# Study guide: a helical minibinder against a LigA-type dioxygenase domain

Target, the extradiol ring-cleavage dioxygenase LigAB LigA subunit domain-containing protein from Emcibacter: MSVNALEAALWQLYLHPGDADSFRSDAASYAADYRVTDKERELLVSVDVMGLIDHGVNSLLVLMAFQTIYGPERLHDYFDIVNAPAA
Starting binder, 86 residues: SEFKKRKKQFLILIEIMLLYVKDKEIKEKIKEVVKKAEKSESREIVAVLFRIGDLIDDILSKKKAKFLSKKEIYKKLDELEKLASQ

This is the structural model for those sequences.
């Protein structure tokens, strides 16, 4: 389990706008620089909010990465996802 | 500096998140704590700001908020206010 590496990848997106640009251009190439499992890589590349949180990633880091990748104007989408009714 | 850039990034993030907080009393208390954090020169302040953001995220998540009473929120904010005032 490399949740630490996954969280590091999310931190770099927030801290460095160039990394966010790289991710938006080619998320798979960005993720390849981190020692994450195949599942973790899928979660990161797809920006799977609930998958990342359920995997144990700090939810604020997920929010920070989401806002950076998609822009602050889409932050309501993050909360729509997190607050969606359970099935 | 990099420290000042990171602090500013967190302050902007928190201001955006606060737009979603509906409880006026809680919102105003958070704003008060954030103002103290903004004035702080502590090297620990970025960690304090992260914890403030984490608390707001807990408040805005329906699944987490149901386990978080107003009393507990104010207790956490009092603690963060003390840390921000150092």
């Amino acid at each position: 389990m490399s949740v630490n590496a996954l969280e590091a990848a999310l931190w770099q997106l927030y801290l460095h706008p160039g990394d966010a640009d790289s991710f938006r251009s080619d998320a798979a190439s960005y993720a390849a620089d981190y020692r994450v499992t195949d599942k973790e890589r899928e979660l990161l590349v797809s920006v799977d909010v609930m998958g990342l949180i359920d995997h144990g990633v700090n939810s604020l880091l997920v929010l920070m990465a989401f806002q950076t990748i998609y822009g602050p104007e889409r932050l309501h989408d993050y909360f729509d996802i997190v607050n969606a009714p359970a099935a | 500096s990099e420290f000042k850039k990171r602090k500013k990034q967190f302050l902007i993030l928190i201001e955006i998140m606060l737009l979603y907080v509906k409880d006026k009393e809680i919102k105003e208390k958070i704003k008060e704590v954030v103002k103290k954090a903004e004035k702080s020169e502590s090297r620990e302040i970025v960690a304090v700001l992260f914890r403030i953001g984490d608390l707001i995220d807990d408040i805005l998540s329906k699944k987490k908020a149901k386990f978080l009473s107003k009393k507990e929120i104010y207790k956490k904010l009092d603690e963060l206010e003390k840390l921000a005032s150092q």

The target site is mostly helical. Trp11, Tyr14 and Leu15 lie near one end, Leu60, Leu63, Met64 and Gln67 in the middle, and Pro72, Leu75, His76, Tyr78, Phe79, Val82 and Asn83 beyond. The binder covers it with helix 1 (Arg6 to Tyr20), helix 3 (Phe50 to Leu60) and the start of helix 4. Structures and outcomes here are computed, with binding judged from the interfaces of predicted models, not measured in a laboratory.

Each variant is compared with the baseline, the best design so far, and replaces it only if predicted to bind better.

## 1. p.Phe10Trp/p.Asp57Glu/p.Ser61Tyr

Problem: Weaker or stronger: the binder with p.Phe10Trp/p.Asp57Glu/p.Ser61Tyr?

Solution: Much weaker, by prediction; the starting design stays the baseline. In helix 1, Phe10 sits against the target's Trp11, Tyr14 and Met64; Trp10 keeps Trp11 but swaps the others for Leu60. In helix 3, Glu57 keeps Asp57's hydrogen bond to the target's Ser59 and adds bonds to Tyr78 and the Leu60 backbone. In the loop after it, Tyr61 presses on Ile53, Ser59 and Val82, where Ser61 made only slight contact. Added bulk may disturb the fit, but the three edits can't be separated.

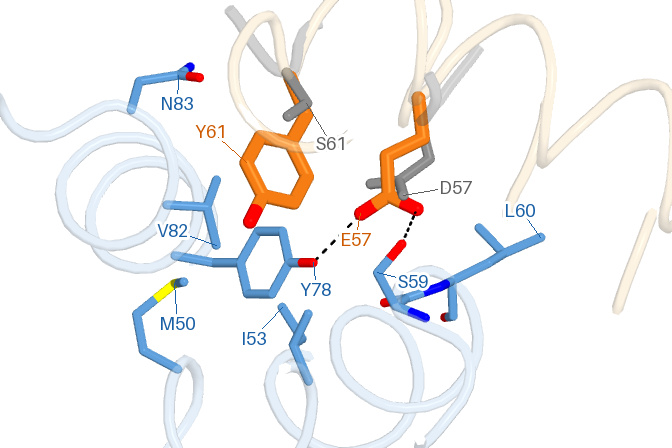
The edits p.Asp57Glu and p.Ser61Tyr near the target's Ser59, Leu60, Tyr78 and Val82, with old side chains gray, new ones orange and target residues blue. In every panel, a dashed line is a polar contact in that particular model; the text goes by what most predictions agree on, which may be fewer bonds.

## 2. p.Ser61Thr

Problem: Is p.Ser61Thr something I'd regret ordering, binding-wise?

Solution: No, it is predicted to improve binding by a large margin, and it becomes the baseline. Position 61 is in the loop between helices 3 and 4. Ser61 lightly touches the target's Val82 and Asn83; Thr61 does the same and also grazes Phe79. Threonine keeps the hydroxyl and adds one methyl group, a small change that probably suits this mixed surface. Such slight contacts don't explain so large a gain.

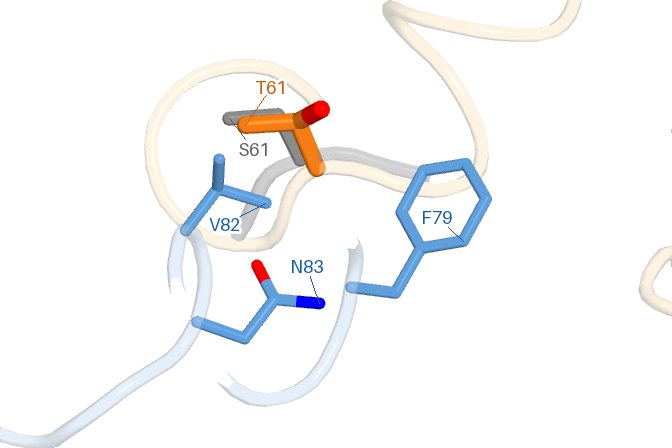
The edit p.Ser61Thr beside the target's Phe79, Val82 and Asn83.

## 3. p.Leu13Ala/p.Phe50Tyr

Problem: Assess whether the p.Leu13Ala/p.Phe50Tyr variant is likely to gain or lose affinity for the target.

Solution: Likely to lose affinity, and by a lot; the baseline stands. Leu13, in helix 1, rests on the target's Met64, while the smaller Ala13 only grazes Tyr14, Met64 and Gln67. In helix 3, Tyr50 keeps Phe50's contacts with Trp11 and Leu60, loses Met64, and gains packing and a hydrogen bond with Asn58. Lost greasy contact with Met64 at both positions may contribute, though the pair doesn't show which edit matters more.

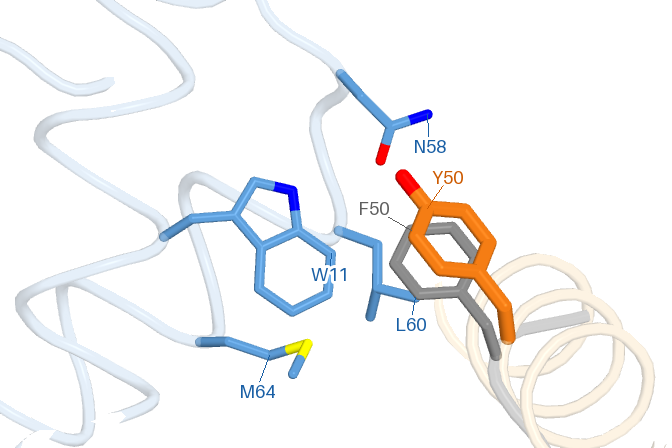
The edit p.Phe50Tyr near the target's Trp11, Asn58, Leu60 and Met64.

## 4. p.Gln9Phe

Problem: Rate p.Gln9Phe as a modification to the binder's binding.

Solution: Harmful, most likely; the baseline is kept. Residue 9 faces the target's Tyr14 from helix 1. Gln9 packs there, and its side chain also hydrogen-bonds to the Tyr14 backbone. Phe9 still packs on Tyr14, and the binder's own backbone bond to that residue survives, but the side-chain bond is gone. Phenylalanine's side chain cannot form such a bond, and no new contact appears to compensate, which may account for the loss.

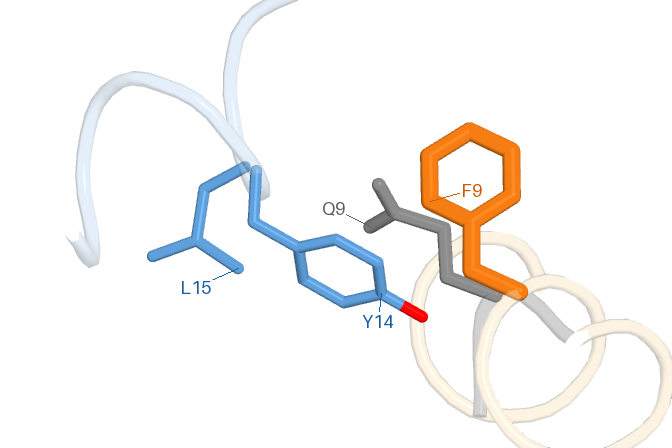
The edit p.Gln9Phe facing the target's Tyr14 and Leu15.

## 5. p.Leu13Ser/p.Phe50Met

Problem: If it isn't too much trouble, could you let me know whether p.Leu13Ser/p.Phe50Met is likely to hurt the interaction with the target?

Solution: No, the interaction probably stays about the same, so the baseline is not replaced. In helix 1, Leu13's packing on the target's Met64 gives way to Ser13's hydrogen bonds with Tyr14 and Gln67. In helix 3, Met50 keeps only Trp11 of Phe50's three partners, Trp11, Leu60 and Met64. The unchanged Ile16 newly reaches Gln67. Perhaps the new polar contacts offset the lost greasy ones, but the pair hides each edit's share.

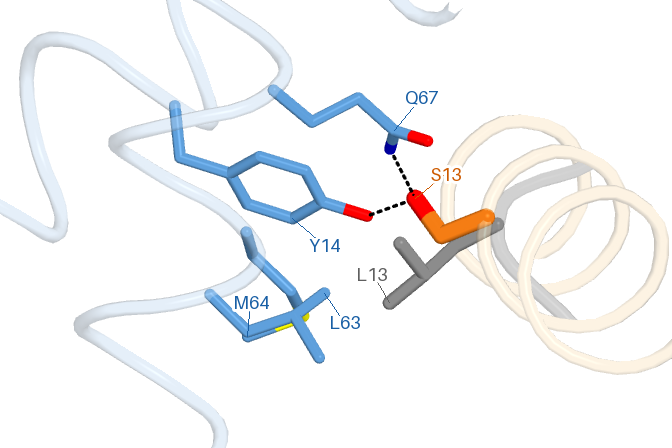
The edit p.Leu13Ser near the target's Tyr14, Leu63, Met64 and Gln67.

## 6. p.Phe10Ser/p.Leu13Phe

Problem: Were the binder to carry p.Phe10Ser/p.Leu13Phe, how would it fare against the target relative to the running best?

Solution: Likely much worse than the reference, so the baseline remains. Both positions are in helix 1. Phe10 covers the target's Trp11, Tyr14 and Met64; Ser10 trades that for hydrogen bonds to Tyr14, one of them from the binder's backbone. Phe13 keeps Leu13's contact with Met64 and adds Tyr14 and Gln67. One plausible reason is that small, polar serine leaves greasy surface uncovered at Trp11, though the larger residue at 13 could also be at fault.

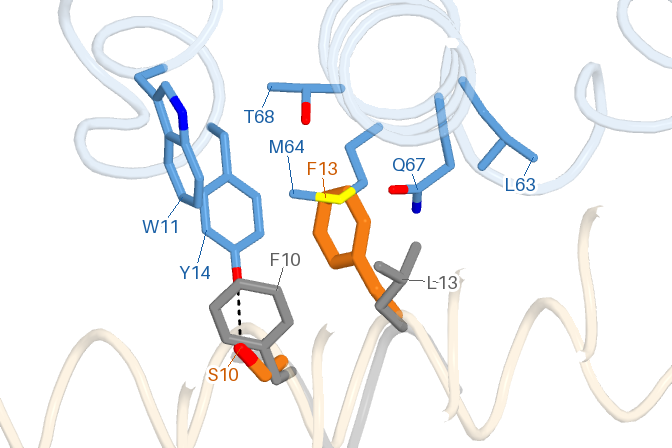
The edits p.Phe10Ser and p.Leu13Phe near the target's Trp11, Tyr14, Met64 and Gln67.

## 7. p.Gln9Met/p.Ile16Asn/p.Val46Leu

Problem: Weaker or stronger: the binder with p.Gln9Met/p.Ile16Asn/p.Val46Leu?

Solution: Stronger, by prediction, and this variant becomes the baseline. In helix 1, Met9 loses Gln9's side-chain hydrogen bond to the target's Tyr14 backbone but still packs on Tyr14 and now reaches Leu15. Asn16 exchanges Ile16's packing on Pro72 for a hydrogen bond to Gln67. Position 46, in helix 3, has no steady target contact with either residue. Greasy Met9 beside Leu15 and polar Asn16 beside Gln67 are both sensible matches, but the gain belongs to the trio.

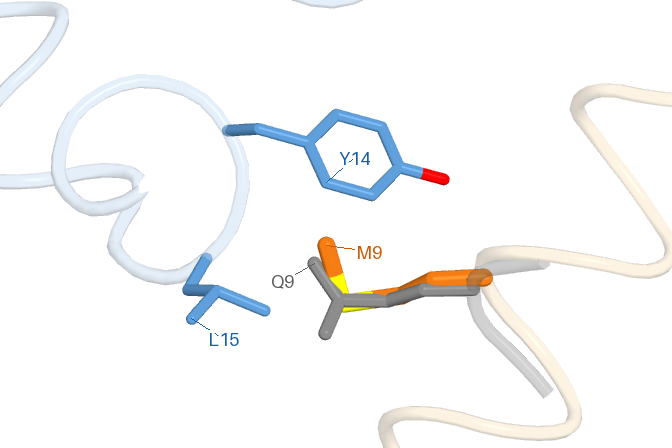
The edit p.Gln9Met beside the target's Tyr14 and Leu15.

## 8. p.Phe50Tyr

Problem: Is p.Phe50Tyr something I'd regret ordering, binding-wise?

Solution: Not really; binding is predicted to be about unchanged, and the baseline stays. In helix 3, Phe50 packs against the target's Trp11, Asn58, Leu60 and Met64. Tyr50 holds Trp11, Leu60 and Met64, and replaces its packing on Asn58 with a hydrogen bond. The ring is preserved and the added hydroxyl finds a polar partner, which probably explains the balance. This edit also appeared in variant 3, so Leu13Ala becomes the likelier source of that loss, though the baseline has since changed.

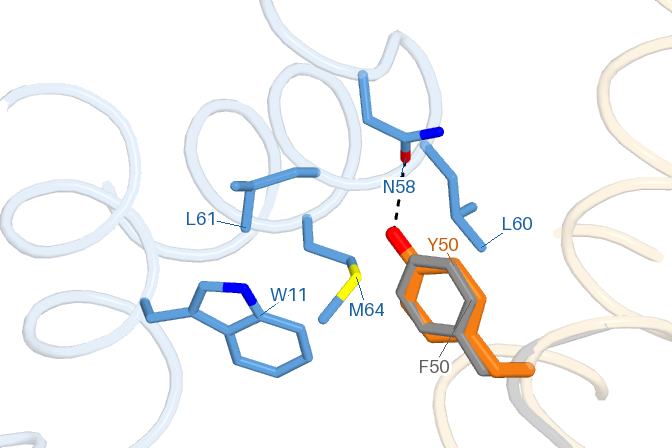
The edit p.Phe50Tyr near the target's Trp11, Asn58, Leu60 and Met64.

## 9. p.Leu60Phe/p.Lys63Glu

Problem: Assess whether the p.Leu60Phe/p.Lys63Glu variant is likely to gain or lose affinity for the target.

Solution: Likely to lose affinity, and heavily; the baseline holds. At the end of helix 3, Leu60 packs on the target's Phe79 while its backbone hydrogen-bonds to Asn83, and Phe60 does both too. In helix 4, Lys63 lightly touches Met50, a contact Glu63 loses as the charge reverses. Phe10 and Tyr20 even gain packing, on Met64 and Phe79. The contacts therefore don't explain the drop, nor which edit causes it.

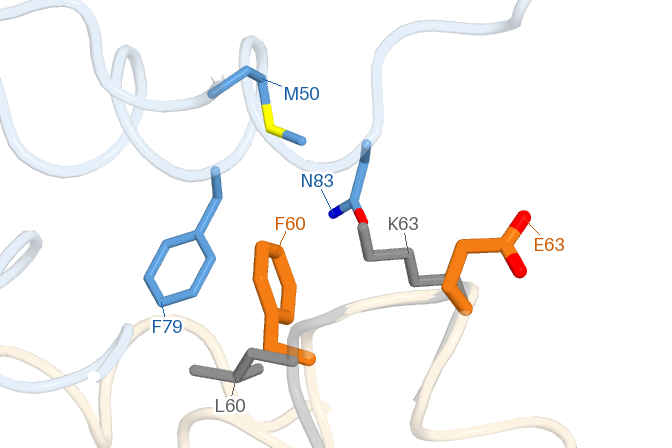
The edits p.Leu60Phe and p.Lys63Glu near the target's Met50, Phe79 and Asn83.

## 10. p.Tyr20Gln/p.Asp57Glu

Problem: Rate p.Tyr20Gln/p.Asp57Glu as a modification to the binder's binding.

Solution: Harmful, most likely, and the baseline is retained. Near the end of helix 1, Tyr20 packs on the target's Leu75 and His76 and hydrogen-bonds to the His76 backbone; Gln20 keeps only the packing on His76. In helix 3, Glu57 retains the bond to Ser59 and adds several contacts, including bonds to Tyr78 and the Leu60 backbone. Lys64 loses its bond to Ser59. Losing tyrosine's aromatic ring may outweigh the additions, but the pair leaves this open.

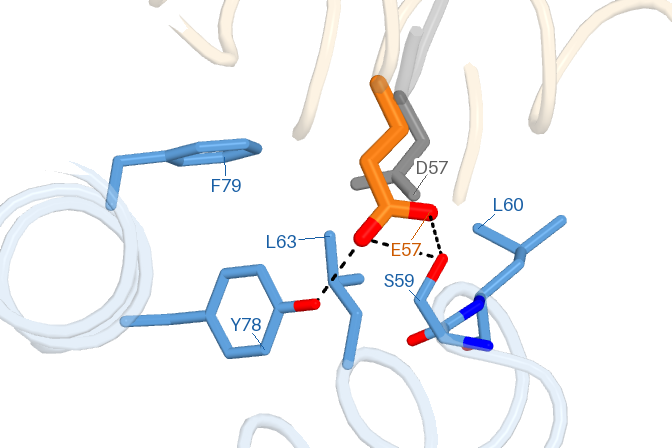
The edit p.Asp57Glu near the target's Ser59, Leu60, Leu63, Tyr78 and Phe79.

## 11. p.Asp54Trp/p.Asp57Tyr

Problem: If it isn't too much trouble, could you let me know whether p.Asp54Trp/p.Asp57Tyr is likely to hurt the interaction with the target?

Solution: Yes, it likely hurts it, so the baseline stays. Both sites are in helix 3. Asp54 barely meets the target's Asn58 and Leu60; Trp54 packs on Leu60. Asp57's hydrogen bond to Ser59 disappears, while Tyr57 bonds to Tyr78 and packs on five residues, Ser59 and Phe79 among them. Phe50 loses Asn58, and Lys64 its bond to Ser59. More contact doesn't help here, perhaps because two large aromatics crowd a partly polar patch.

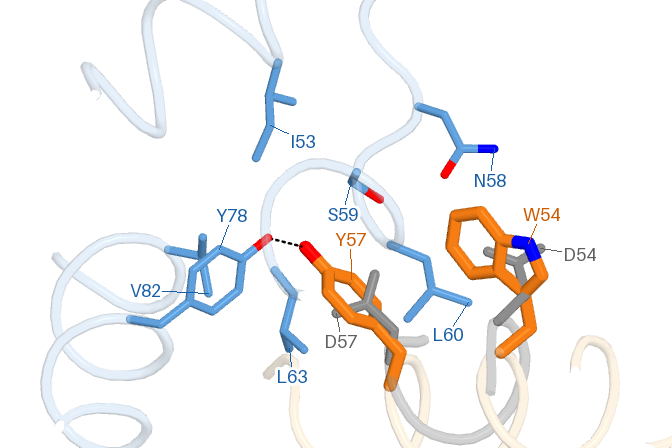
The edits p.Asp54Trp and p.Asp57Tyr near the target's Asn58, Ser59, Leu60 and Tyr78.

## 12. p.Leu60Trp

Problem: Were the binder to carry p.Leu60Trp, how would it fare against the target relative to the running best?

Solution: Likely far worse than the reference; the baseline is unchanged. Trp60, at the end of helix 3, repeats Leu60's packing on the target's Phe79 and its backbone hydrogen bond to Asn83. The listed contacts thus give no reason for the loss. Tryptophan is much larger than leucine, so crowding is a reasonable guess. Here the edit stands alone, and the predicted penalty is its own.

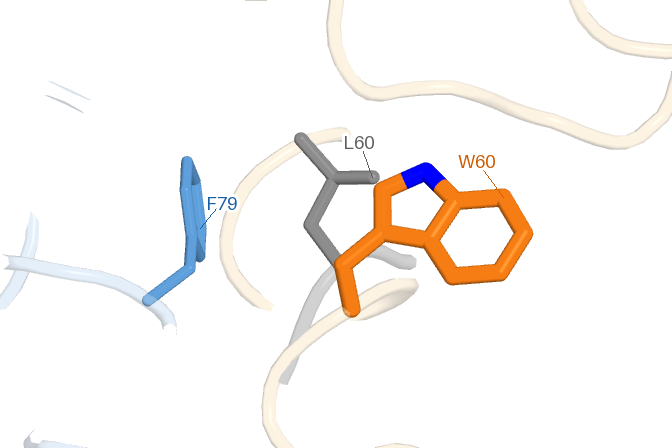
The edit p.Leu60Trp beside the target's Phe79.

## 13. p.Phe10Tyr/p.Asn16Val/p.Leu60Ile

Problem: Weaker or stronger: the binder with p.Phe10Tyr/p.Asn16Val/p.Leu60Ile?

Solution: Much weaker, by prediction, and the baseline is kept. In helix 1, Tyr10 still packs on the target's Trp11, trades packing on Tyr14 for Met64, and gains a backbone hydrogen bond to Tyr14. Val16 gives up Asn16's bond to Gln67 for packing on Leu75. In helix 3, Ile60 keeps Leu60's contacts with Phe79 and Asn83. Valine's inability to hydrogen-bond through its side chain may contribute, but the blame can't be divided.

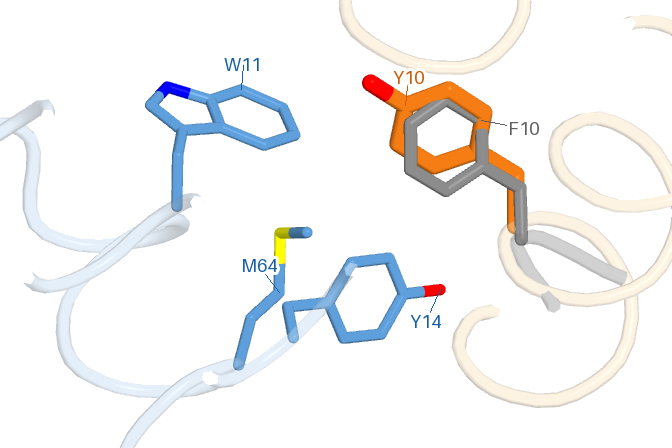
The edit p.Phe10Tyr near the target's Trp11, Tyr14 and Met64.

## 14. p.Arg6Asn/p.Asp57Gln/p.Lys63Gln

Problem: Is p.Arg6Asn/p.Asp57Gln/p.Lys63Gln something I'd regret ordering, binding-wise?

Solution: Probably; binding is predicted to get worse, and the baseline survives. At the start of helix 1, Arg6 packs on the target's Leu15, which the shorter Asn6 barely reaches. In helix 3, Gln57 keeps the hydrogen bond to Ser59 and adds one to Tyr78, with extra packing. In helix 4, Gln63 loses Lys63's faint touch on Met50. The weaker reach at position 6 may matter, but no edit is isolated.

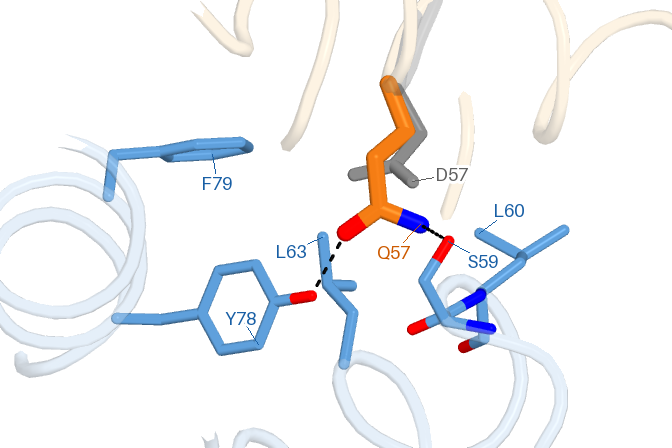
The edit p.Asp57Gln near the target's Ser59, Leu60, Leu63, Tyr78 and Phe79.

## 15. p.Glu79Lys

Problem: Assess whether the p.Glu79Lys variant is likely to gain or lose affinity for the target.

Solution: Likely neither; affinity probably holds, and the baseline is not replaced. Position 79 is in helix 5, and neither Glu79 nor Lys79 has a steady contact with the target. Even a reversal of charge seems to matter little this far from the interface.

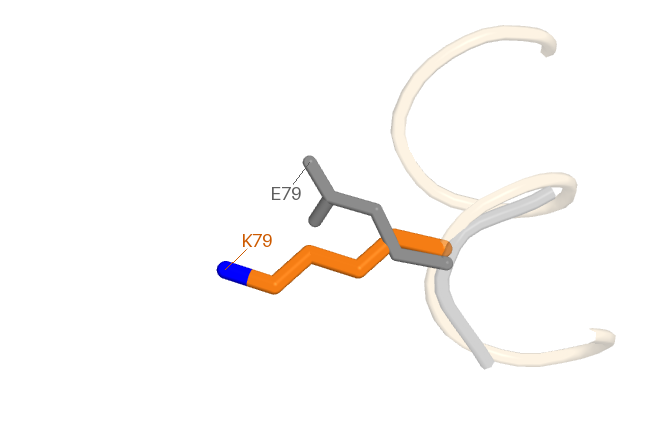
The edit p.Glu79Lys, with no target residue close enough to be drawn.

## 16. p.Arg6Asn/p.Met17Phe/p.Asp54Gln

Problem: Rate p.Arg6Asn/p.Met17Phe/p.Asp54Gln as a modification to the binder's binding.

Solution: Harmful, most likely; the baseline remains. In helix 1, Asn6 swaps Arg6's packing on the target's Leu15 for a backbone hydrogen bond to Tyr14. Phe17 keeps Met17's contacts with Leu60 and Leu63 and adds Met64 and Leu75. In helix 3, Gln54 packs on Leu60. Elsewhere, Met9 loses its backbone bond to Tyr14, Phe10 its packing on Trp11, and Asn16 its bond to Gln67. The bulkier Phe17 may shift helix 1, though the trio can't prove it.

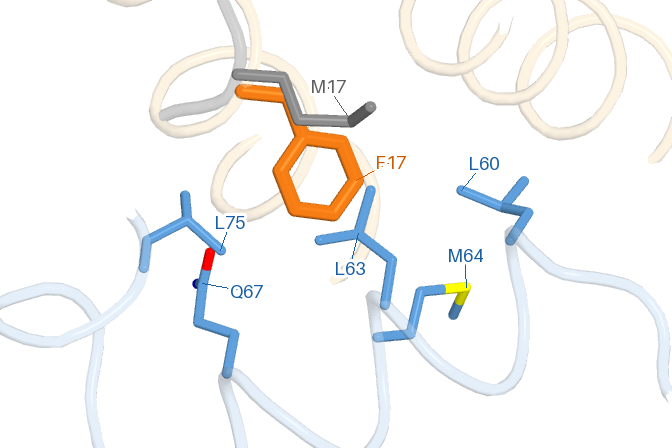
The edit p.Met17Phe near the target's Leu60, Leu63, Met64 and Leu75.

## 17. p.Asp54Glu/p.Asp57Asn

Problem: If it isn't too much trouble, could you let me know whether p.Asp54Glu/p.Asp57Asn is likely to hurt the interaction with the target?

Solution: No, it should actually help, by prediction, and this variant becomes the baseline. In helix 3, Asp54 only brushes the target's Asn58 and Leu60, whereas the longer Glu54 hydrogen-bonds to Asn58 and packs on Leu60. Asn57 keeps Asp57's bond to Ser59 without the negative charge. Tyr20 gains Phe79, while Lys64 loses its bond to Ser59. Glu54's extra reach is a likely contributor, but the credit is shared.

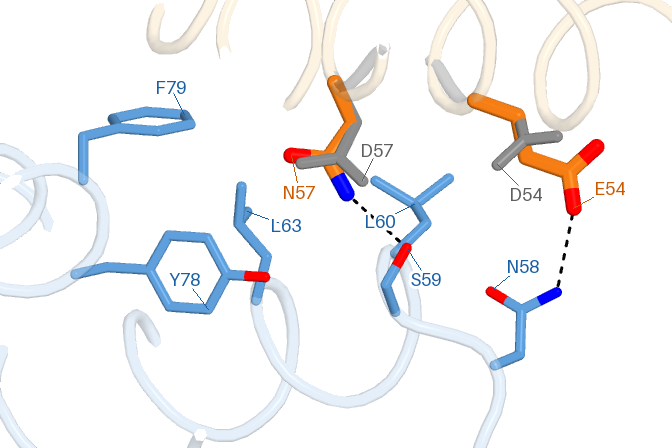
The edits p.Asp54Glu and p.Asp57Asn near the target's Asn58, Ser59, Leu60 and Tyr78.

## The best design and what the target wants

The last variant is the best overall, predicted to bind far better than the start. It carries p.Gln9Met, p.Ile16Asn, p.Val46Leu, p.Asp54Glu, p.Asp57Asn and p.Ser61Thr.

Final binder: SEFKKRKKMFLILIENMLLYVKDKEIKEKIKEVVKKAEKSESREILAVLFRIGELINDILTKKKAKFLSKKEIYKKLDELEKLASQ

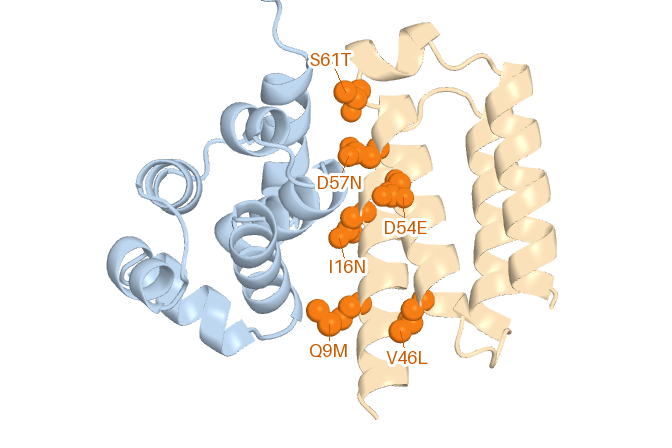
The whole final complex, with the target pale blue, the binder pale orange and the side chains that differ from the start as orange spheres.

On helix 1, the predictions favor a greasy face with polar points. Phe10 covers the target's Trp11 and Tyr14, and Trp, Tyr and Ser there all came in much weaker combinations. Met9 suits Tyr14 and Leu15 better than Phe9 appears to. Met17 on Leu60 and Leu63, and Tyr20 at Leu75, His76 and Phe79, are best kept, as is Arg6 on Leu15, though their replacements were never tested alone. Asn16 fits Gln67. Position 13 is less clear: Leu is safe, Ser was tolerated in a pair, and Ala and Phe came in losing pairs.

On helix 3, position 50 wants an aromatic ring, Phe or Tyr, although Met was tolerated in a pair. Glu54 and Asn57 form a good polar pair for Asn58 and Ser59; the bulkier or longer replacements at 57 all sat in weaker variants. Leu60 should stay: Trp alone is strongly penalized, and Phe and Ile fell in losing combinations. Next to it, a small Thr61 is favored.

Above all, avoid judging an edit by contact count. Several variants gained contacts and were still predicted to bind worse.